# Fitting a helical minibinder to an LVIVD repeat protein

A surface that mixes oily side chains with charged ones poses a problem of compromise. A partner must cover the nonpolar patches without crowding them, and must not strand polar groups where neither water nor another residue can satisfy them. Here that surface is formed by strands and an adjoining loop of an LVIVD repeat-containing protein from Capnocytophaga, and the partner is a 73-residue helical minibinder.

The target sequence, which may be one domain of the protein: MKIYLFFTLMSFALFSCPHSRDGIYYSTYEPEIMERSAFENSITLVKTSGNASVKNAGKIYLKDSYMFIGDTNKGFYIYDNSNPEKPELKAFLKIPGATDLAIRGDVMYVNQAVDLAAFSFDISQNKITIYDRIRNTFPVLRSPDGYYPVSSEGKVVVDWHKKVKNN

The starting binder: SDEERIKRIKGLLLTAVKEKLRQPVYMGVVFNSLYEKLKKFDPDDPLVKEIKELIKEIRKVLKELYGDNFDVQ

This is the structural model for those sequences.
């Protein structure tokens, strides 16, 4: 089975149609790429407020008086959930490439693109403390339509977006 | 403190295992990374020993389930 899949992918690469556009694969998406050093320093807090409910809620995480609602590849909204009937938006944890979260005590463990990172936050001080990171432990993020990004040393794919303008 | 730092290394291990139970690719990267991180601490520290034993047990289970698909030490 794995051999057939590999040969199938190779056959598609060898049987590409002649097109005038060089280097364009058939994906309708473009990767969002960060330099690794910027990526590793990209976890930030953005203080925010509002009464708008999240219309496309991702995964929800509850811990103590906080509620976290994921925004795939972008981060997590943080709500004060002291009154569960009236959660109050307090901040956005901006984490490029974030897909999942685990919370153990005061330490957050985030799946950040190809890495697993451990950190804590303090909203009142607007402070992120990065404790540790396991690099390159998750597969590279494929496009929503199944393509691999062009690999570059020292770069990390954190998201994909649709290409602008089809003629 | 060293105790807090070592506990966070255990958290990295447990989180990685939970995420990889169905797709154990790159688990060798986790084990190697955690082993390197533990070198900074007293090898006789009970928590360091506990984490190393957890890694050994997890590696054994994953090898039984998936064969030699992991980079082993």
């Amino acid at each position: 089975m794995k051999i057939y899949l590999f040969f199938t992918l190779m056959s598609f690469a060898l049987f590409s149609c002649p097109h005038s556009r060089d280097g364009i694969y058939y994906s309708t998406y473009e990767p969002e790429i960060m330099e690794r050093s910027a990526f590793e320093n990209s976890i930030t807090l953005v203080k925010t407020s509002g009464n708008a409910s999240v219309k496309n809620a991702g995964k929800i995480y509850l811990k103590d008086s906080y509620m976290f609602i994921g925004d795939t590849n972008k981060g997590f909204y943080i709500y004060d959930n002291s009154n569960p009937e009236k959660p109050e938006l307090k901040a956005f944890l901006k984490i490029p490439g974030a897909t999942d979260l685990a919370i153990r005590g005061d330490v957050m463990y985030v799946n950040q693109a190809v890495d697993l990172a451990a950190f804590s936050f303090d909203i009142s001080q607007n402070k992120i403390t990065i404790y540790d990171r396991i690099r390159n432990t998750f597969p590279v993020l494929r496009s929503p339509d199944g393509y691999y990004p062009v690999s570059s040393e020292g770069k990390v794919v954190v998201d994909w977006h649709k290409k602008v303008k089809n003629n | 403190s060293d105790e807090e730092r070592i506990k966070r290394i255990k958290g990295l291990l447990l989180t990685a295992v939970k995420e990889k139970l169905r797709q154990p690719v790159y688990m060798g990267v986790v084990f190697n990374s955690l082993y390197e991180k533990l070198k900074k601490f007293d090898p006789d520290d009970p928590l360091v020993k506990e984490i190393k034993e957890l890694i050994k047990e997890i590696r054994k289970v994953l090898k039984e389930l998936y064969g030699d698909n992991f980079d082993v030490q």

All structures and changes in binding described here are predictions, not measurements. Each variant is built on the running best and compared with it. Substitutions are always in the binder, and every residue numbered 100 or above belongs to the target.

## Helix 1 against the target's strands

Consider glutamate in place of Gly11, which is predicted to worsen binding greatly. The glycine only grazes the target's Arg104 and Tyr109, and the variant yields no reliable model of the complex. Glutamate might seem a natural partner for arginine, but there may be no room for it where the helix passes the strands. Gly11 stays.

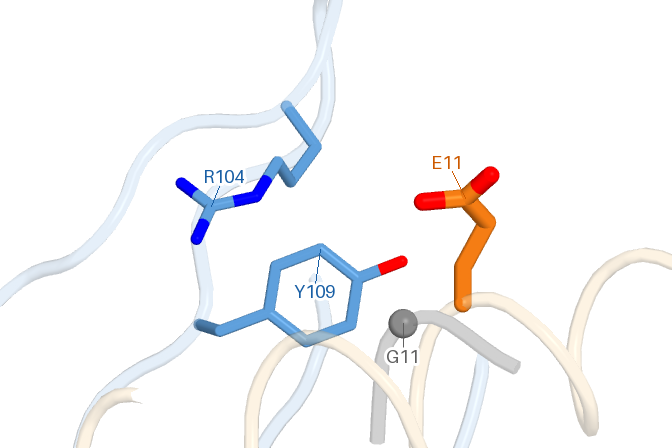
Glutamate in place of Gly11 near the target's Arg104 and Tyr109, with the old side chain gray, the new one orange and target residues blue, as in all the close-ups. In every panel, a dashed line is a polar contact in that particular model; only those that persist from model to model count as bonds in the text.

With tryptophan in place of Glu19, the binder is predicted to hold the target more tightly. The glutamate forms a hydrogen bond with the target's Asn111 but sits near the like charge of Asp100. The indole ring instead lies against Asp100, Leu101, Ala102, Val110, Asn111, Leu116 and Phe138. The binder's Lys20 also reaches Phe138, while its Thr15 leaves Leu116. Relieving repulsion and covering nonpolar surface probably outweigh the lost hydrogen bond. This variant becomes the running best.

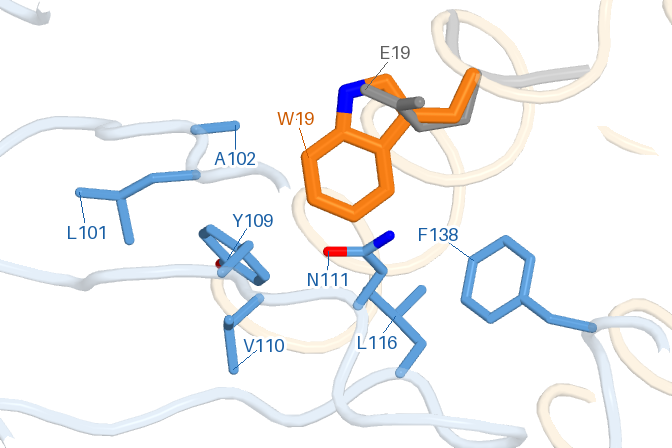
Tryptophan in place of Glu19 among the target's Leu101, Val110, Asn111, Leu116 and Phe138, with the old binder laid onto the new pose.

## Helix 2 and helix 3

The predicted consequence of lysine in place of Ser33 is much weaker binding. Both residues rest on the target's Ile134, and lysine adds a hydrogen bond to the backbone of Arg135. However, the binder's Tyr26 loses Pro139 and its Val29 loses Thr137. The long side chain seems to win a local bond at the cost of lifting its neighbors off the target's loop, and it is not kept.

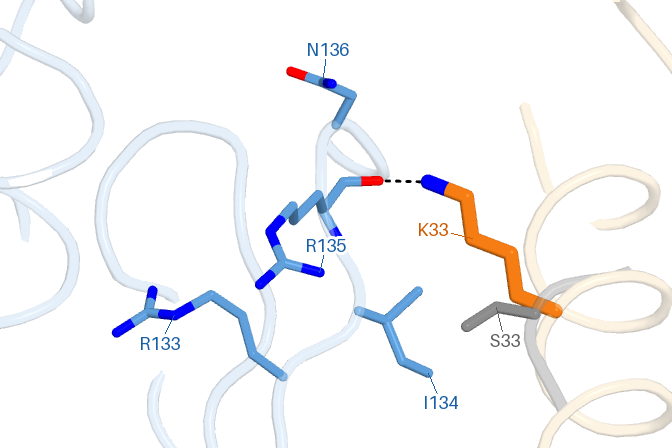
Lysine in place of Ser33, with the target's Arg133, Ile134, Arg135 and Asn136.

Isoleucine in place of Ser33, set against the running best, gives the predicted advantage to the running best. Contact with the target's Ile134 persists, and the binder's Trp19 picks up Tyr109, but Tyr26 parts from Phe138 and Pro139, and Val29 from Thr137. Since a nonpolar residue disturbs the same region as lysine, bulk is the likelier shared cause.

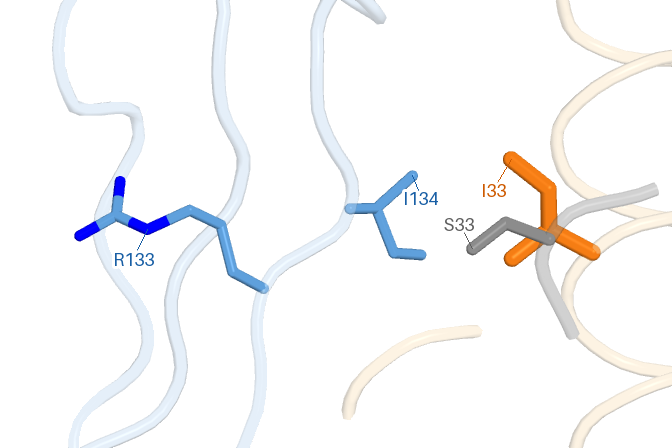
Isoleucine in place of Ser33 beside the target's Arg133 and Ile134.

When serine is introduced in place of Leu65, predicted binding is essentially unchanged. This position in helix 3 makes no lasting contact with the target in either form, so the interface has little to gain or lose. The running best keeps its leucine.

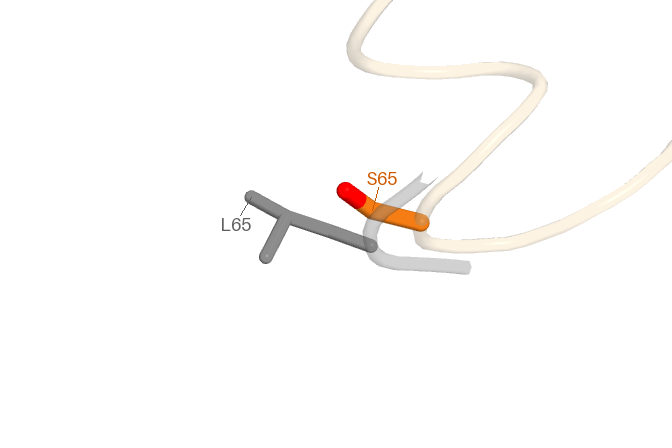
Serine in place of Leu65, with no target residue close enough to be drawn.

## The early turns of helix 1

Valine in place of Arg8 pushes predicted binding upward. Arginine lies against the target's Val107 and Tyr131, with a backbone hydrogen bond to Tyr109. Valine retains that bond and the Tyr131 contact but adds nothing, so the contacts alone do not explain the gain. A compact nonpolar group may suit these neighbors better than a flexible, charged one. The variant becomes the running best.

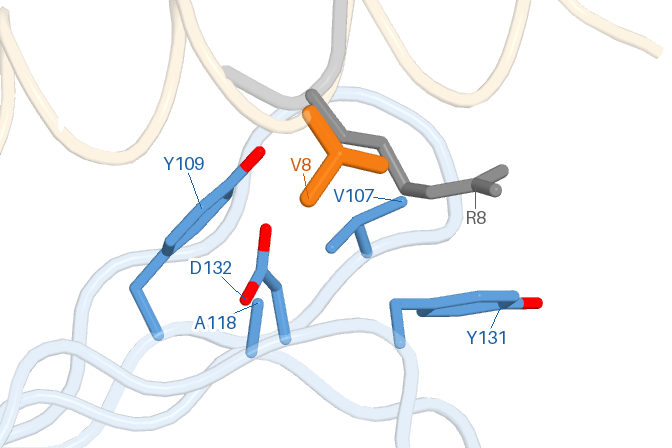
Valine in place of Arg8, with the target's Val107, Tyr109 and Tyr131.

Consider next valine in place of Ile9, leucine in place of Gly11, and alanine in place of both Leu12 and Leu14, which together are predicted to worsen binding severely. No dependable pose emerges, and the set is dropped. Ile9, Gly11 and Leu14 are peripheral, whereas Leu12 nestles among the target's Tyr109, Leu116, Asp132 and Ile134. Hollowing out that contact or crowding position 11 could each do harm, but their effects cannot be separated.

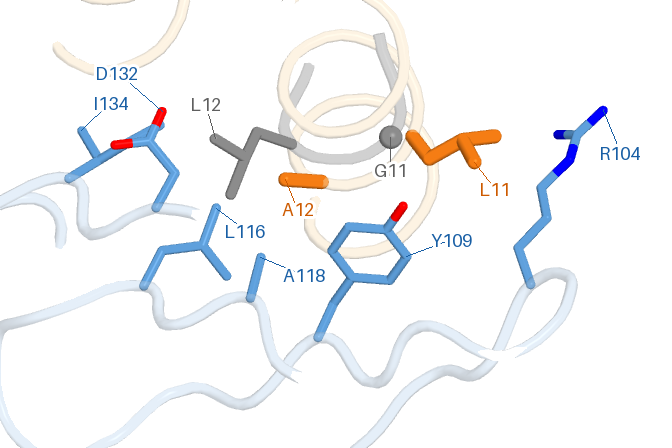
Alanine in place of Leu12 and leucine in place of Gly11, near the target's Arg104, Tyr109, Leu116 and Ile134.

With methionine in place of Leu12, the binder is expected to bind about as well as the running best. The longer, unbranched chain keeps leucine's partners and reaches the target's Ala118, while the binder's Ser33 slips off Ile134. This largely nonpolar patch appears to accept either shape. Leu12 remains for now.

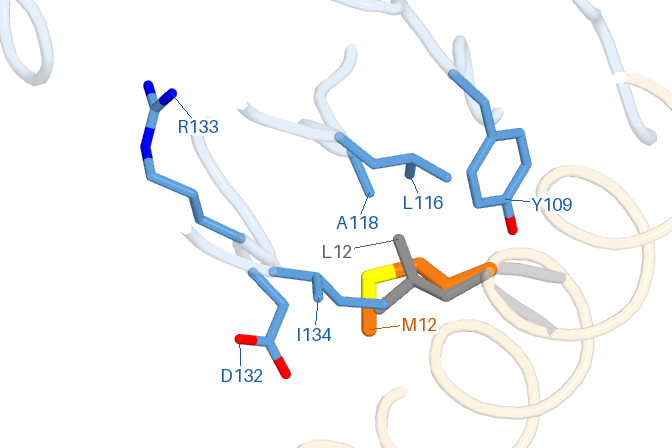
Methionine in place of Leu12 among the target's Tyr109, Leu116, Ala118, Asp132 and Ile134.

## Along the target from Asp132 to Pro139

The computed consequence of alanine in place of Ser33 is preserved binding. Alanine sits on the target's Ile134 just as serine does. Taken with lysine and isoleucine, this suggests that small size matters here and the hydroxyl does not. Serine is retained.

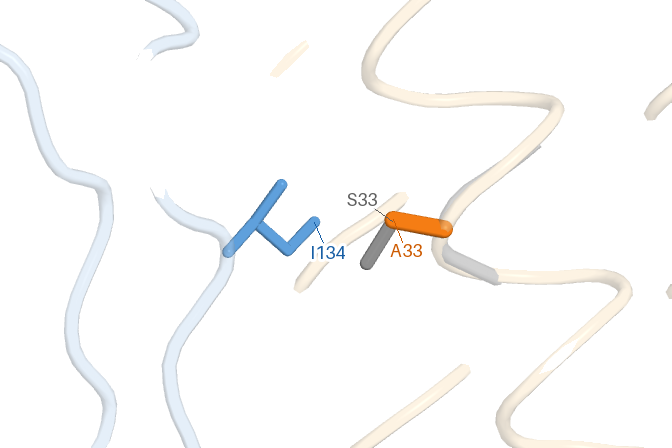
Alanine in place of Ser33 against the target's Ile134.

Methionine in place of Ile9 ties with the running best in predicted binding. Either side chain merely brushes the target's Asp132, which offers little to a nonpolar group. The binder's Leu12 gains contact with Ala118 without evident benefit, and the substitution is not adopted.

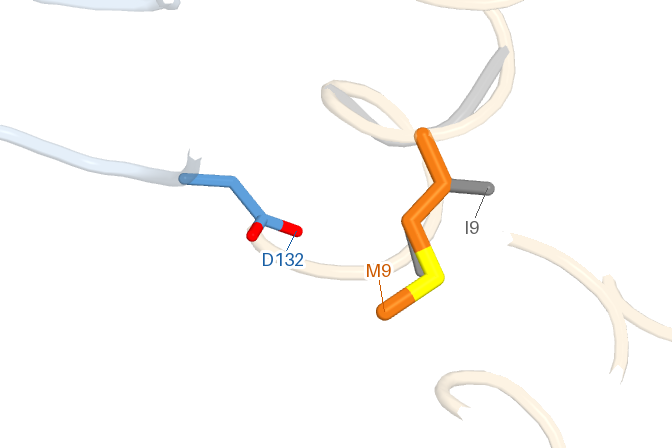
Methionine in place of Ile9 near the target's Asp132.

When tryptophan is introduced in place of Lys20, predicted binding is sharply weakened. Lysine lies along the target's Thr137 and Phe138 and forms hydrogen bonds with Thr137, including its backbone. Tryptophan keeps only Phe138. Elsewhere, the binder's Leu14 gains a backbone hydrogen bond with Arg104 and its Ser33 loses Ile134. A rigid ring probably fits this polar stretch of loop less well than a flexible amine does, so lysine stays.

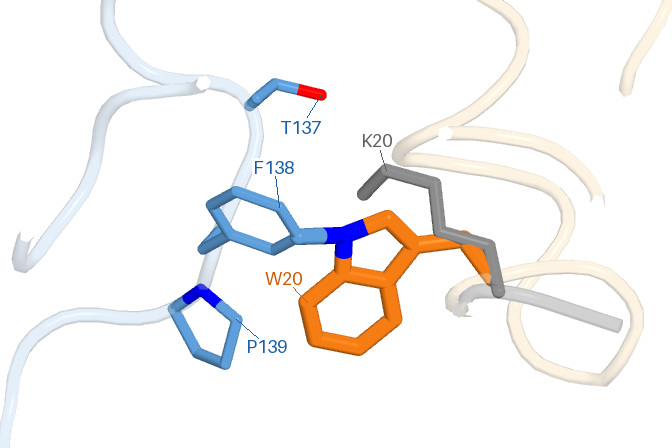
Tryptophan in place of Lys20 beside the target's Thr137, Phe138 and Pro139.

Leucine in place of Val30 moves predicted binding in neither direction. Both residues only skim the target's Ile134 and Thr137. The binder's Val25 gains Pro139 while its Ser33 loses Ile134, apparently an even trade, and the running best stands.

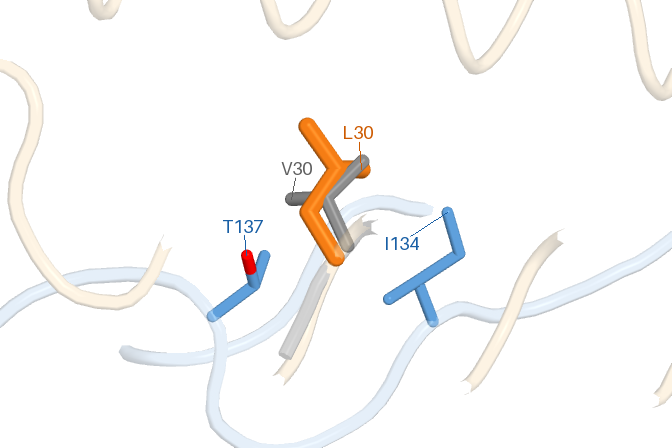
Leucine in place of Val30 near the target's Ile134 and Thr137, with the old binder laid onto the new pose.

Consider isoleucine in place of Ser33 again, now alongside Val8, where it is predicted to worsen binding. It still touches the target's Ile134, but the binder's Lys20 no longer rests on Thr137, and Tyr26 comes away from Thr137 and Phe138. The details differ from before, yet added bulk again seems to unseat the contacts with the loop. Ser33 stays.

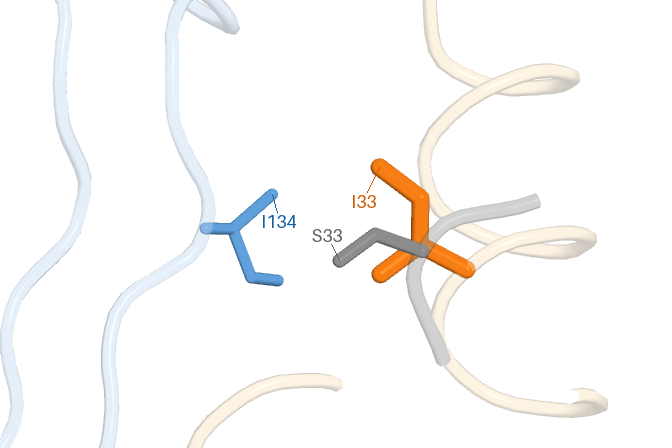
Isoleucine in place of Ser33 against the target's Ile134.

With tyrosine in place of Val25, modelled binding is much like that of the running best. This residue, in the loop after helix 1, has only glancing contact with the target's Thr137 in either form. The aromatic ring finds no steady partner and is not carried forward.

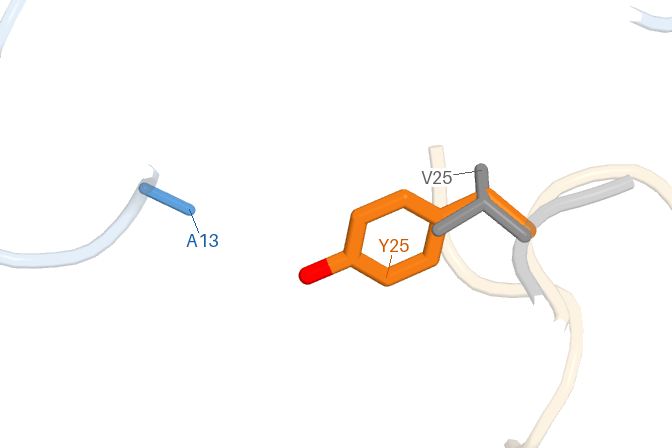
Tyrosine in place of Val25, with the target's Ala13.

The predicted consequence of serine in place of Leu34 is little change in binding. This helix 2 position gives up its contact with the target's Ile134, while the binder's Leu12 gains Ala118 and Thr15 regains Leu116. Either the leucine contributes little or helix 1 compensates. Leu34 is retained.

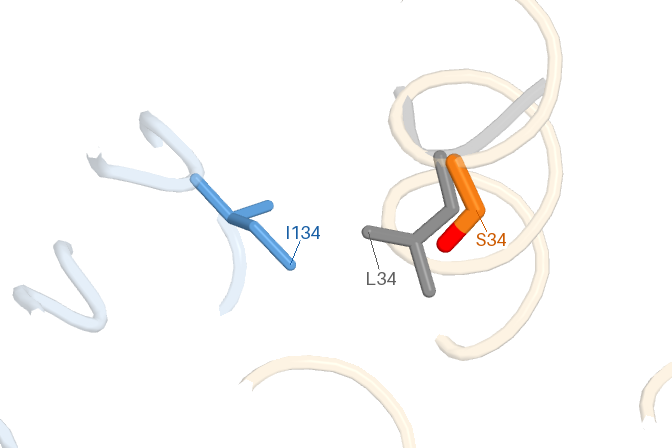
Serine in place of Leu34 near the target's Ile134.

## Helix 1 and its surroundings

Leucine in place of Ile9, methionine in place of Leu12, glycine in place of Gln23 and leucine in place of Phe70, set together against the running best, give the predicted advantage to the variant. Met12 keeps leucine's partners and extends to the target's Ala117, Ala118 and Arg133. Position 9 stays marginal, and loop positions 23 and 70 make no steady contact.

The binder's Arg22 now forms a salt bridge with Asp100, though it also nears the target's like-charged Lys59, and Pro24 meets Pro139. Meanwhile Trp19 loses Leu116, and Lys20 loses its packing and backbone hydrogen bond with Thr137. The binder seems to settle differently, perhaps helped by glycine's flexibility. Methionine alone was neutral, and no single substitution can be credited. All four pass into the running best.

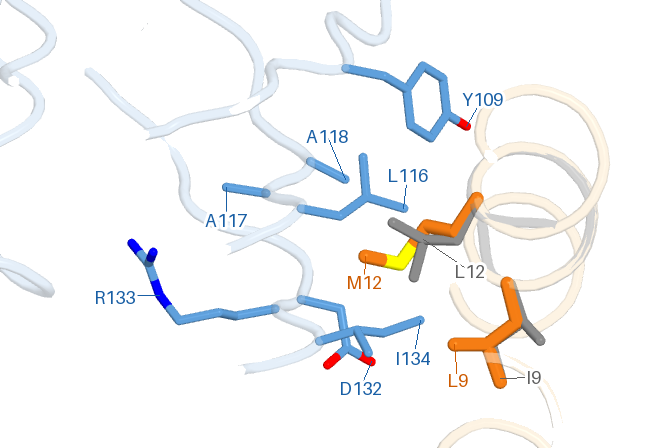
Methionine in place of Leu12 and leucine in place of Ile9, with the target's Tyr109, Leu116, Ala117, Ala118, Asp132 and Ile134.

When phenylalanine is introduced in place of Trp19, computed binding is essentially unchanged. The smaller ring loses the target's Val110 but still covers Asp100, Leu101, Asn111 and Phe138. An uncharged aromatic face appears sufficient, without the indole specifically. Trp19 remains.

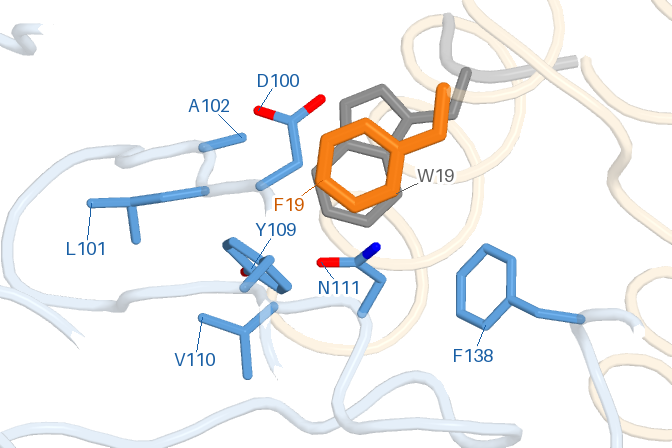
Phenylalanine in place of Trp19 among the target's Asp100, Leu101, Val110, Asn111 and Phe138.

Tyrosine in place of Met12, tryptophan in place of Thr15, aspartate in place of Trp19 and histidine in place of Ser33 together push predicted binding steeply downward. No trustworthy pose results, so any explanation is tentative. Rings replace a flexible chain at 12, a hydrogen-bonding partner of the target's Arg104 at 15 and a small residue at 33, while negative charge returns beside Asp100. Any of these could contribute, and the set is discarded.

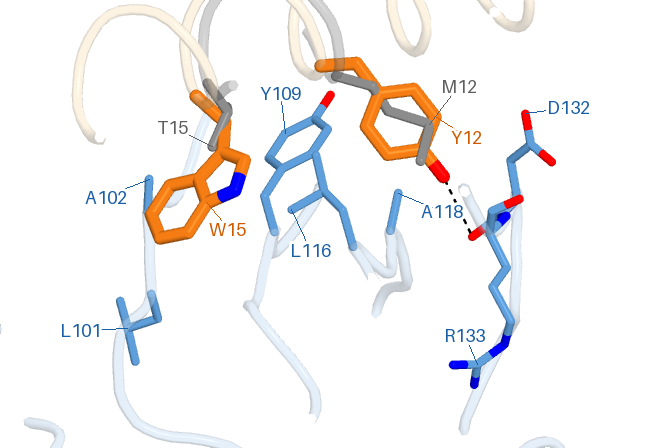
Tyrosine in place of Met12 and tryptophan in place of Thr15, near the target's Leu101, Tyr109, Leu116 and Asp132.

## What the site asks of a binder

The best design overall carries Val8, Leu9, Met12, Trp19, Gly23 and Leu70. It is predicted to bind far better than the start, with a confidently modelled interface.

Its sequence: SDEERIKVLKGMLLTAVKWKLRGPVYMGVVFNSLYEKLKKFDPDDPLVKEIKELIKEIRKVLKELYGDNLDVQ

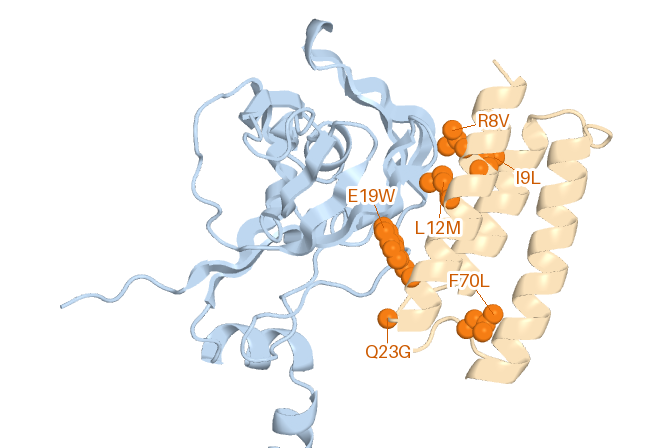
The final complex, with the target pale blue, the binder pale orange and the side chains that differ from the start as orange spheres.

The predictions favor a largely nonpolar face on helix 1: compact valine at 8 against the target's Val107 and Tyr131, leucine or methionine at 12 among Tyr109, Leu116 and Ile134, and an aromatic ring at 19 by Leu101, Asn111 and Phe138. The binder's Tyr26 lies along the loop from Thr137 to Pro139, with a backbone hydrogen bond to Thr137. Polar support comes from the binder's Thr15, Arg22 and Lys37, paired with Arg104, Asp100 and Asp132 respectively, though none of these contacts is tested alone.

The predictions also favor a small residue at 33 and the retention of Gly11, while positions 9, 25, 30, 34 and 65 tolerate the single substitutions tried. They argue against glutamate at 11, an acidic side chain at 19, tryptophan at 20, and bulk at 33 that could lift the binder off the target's loop.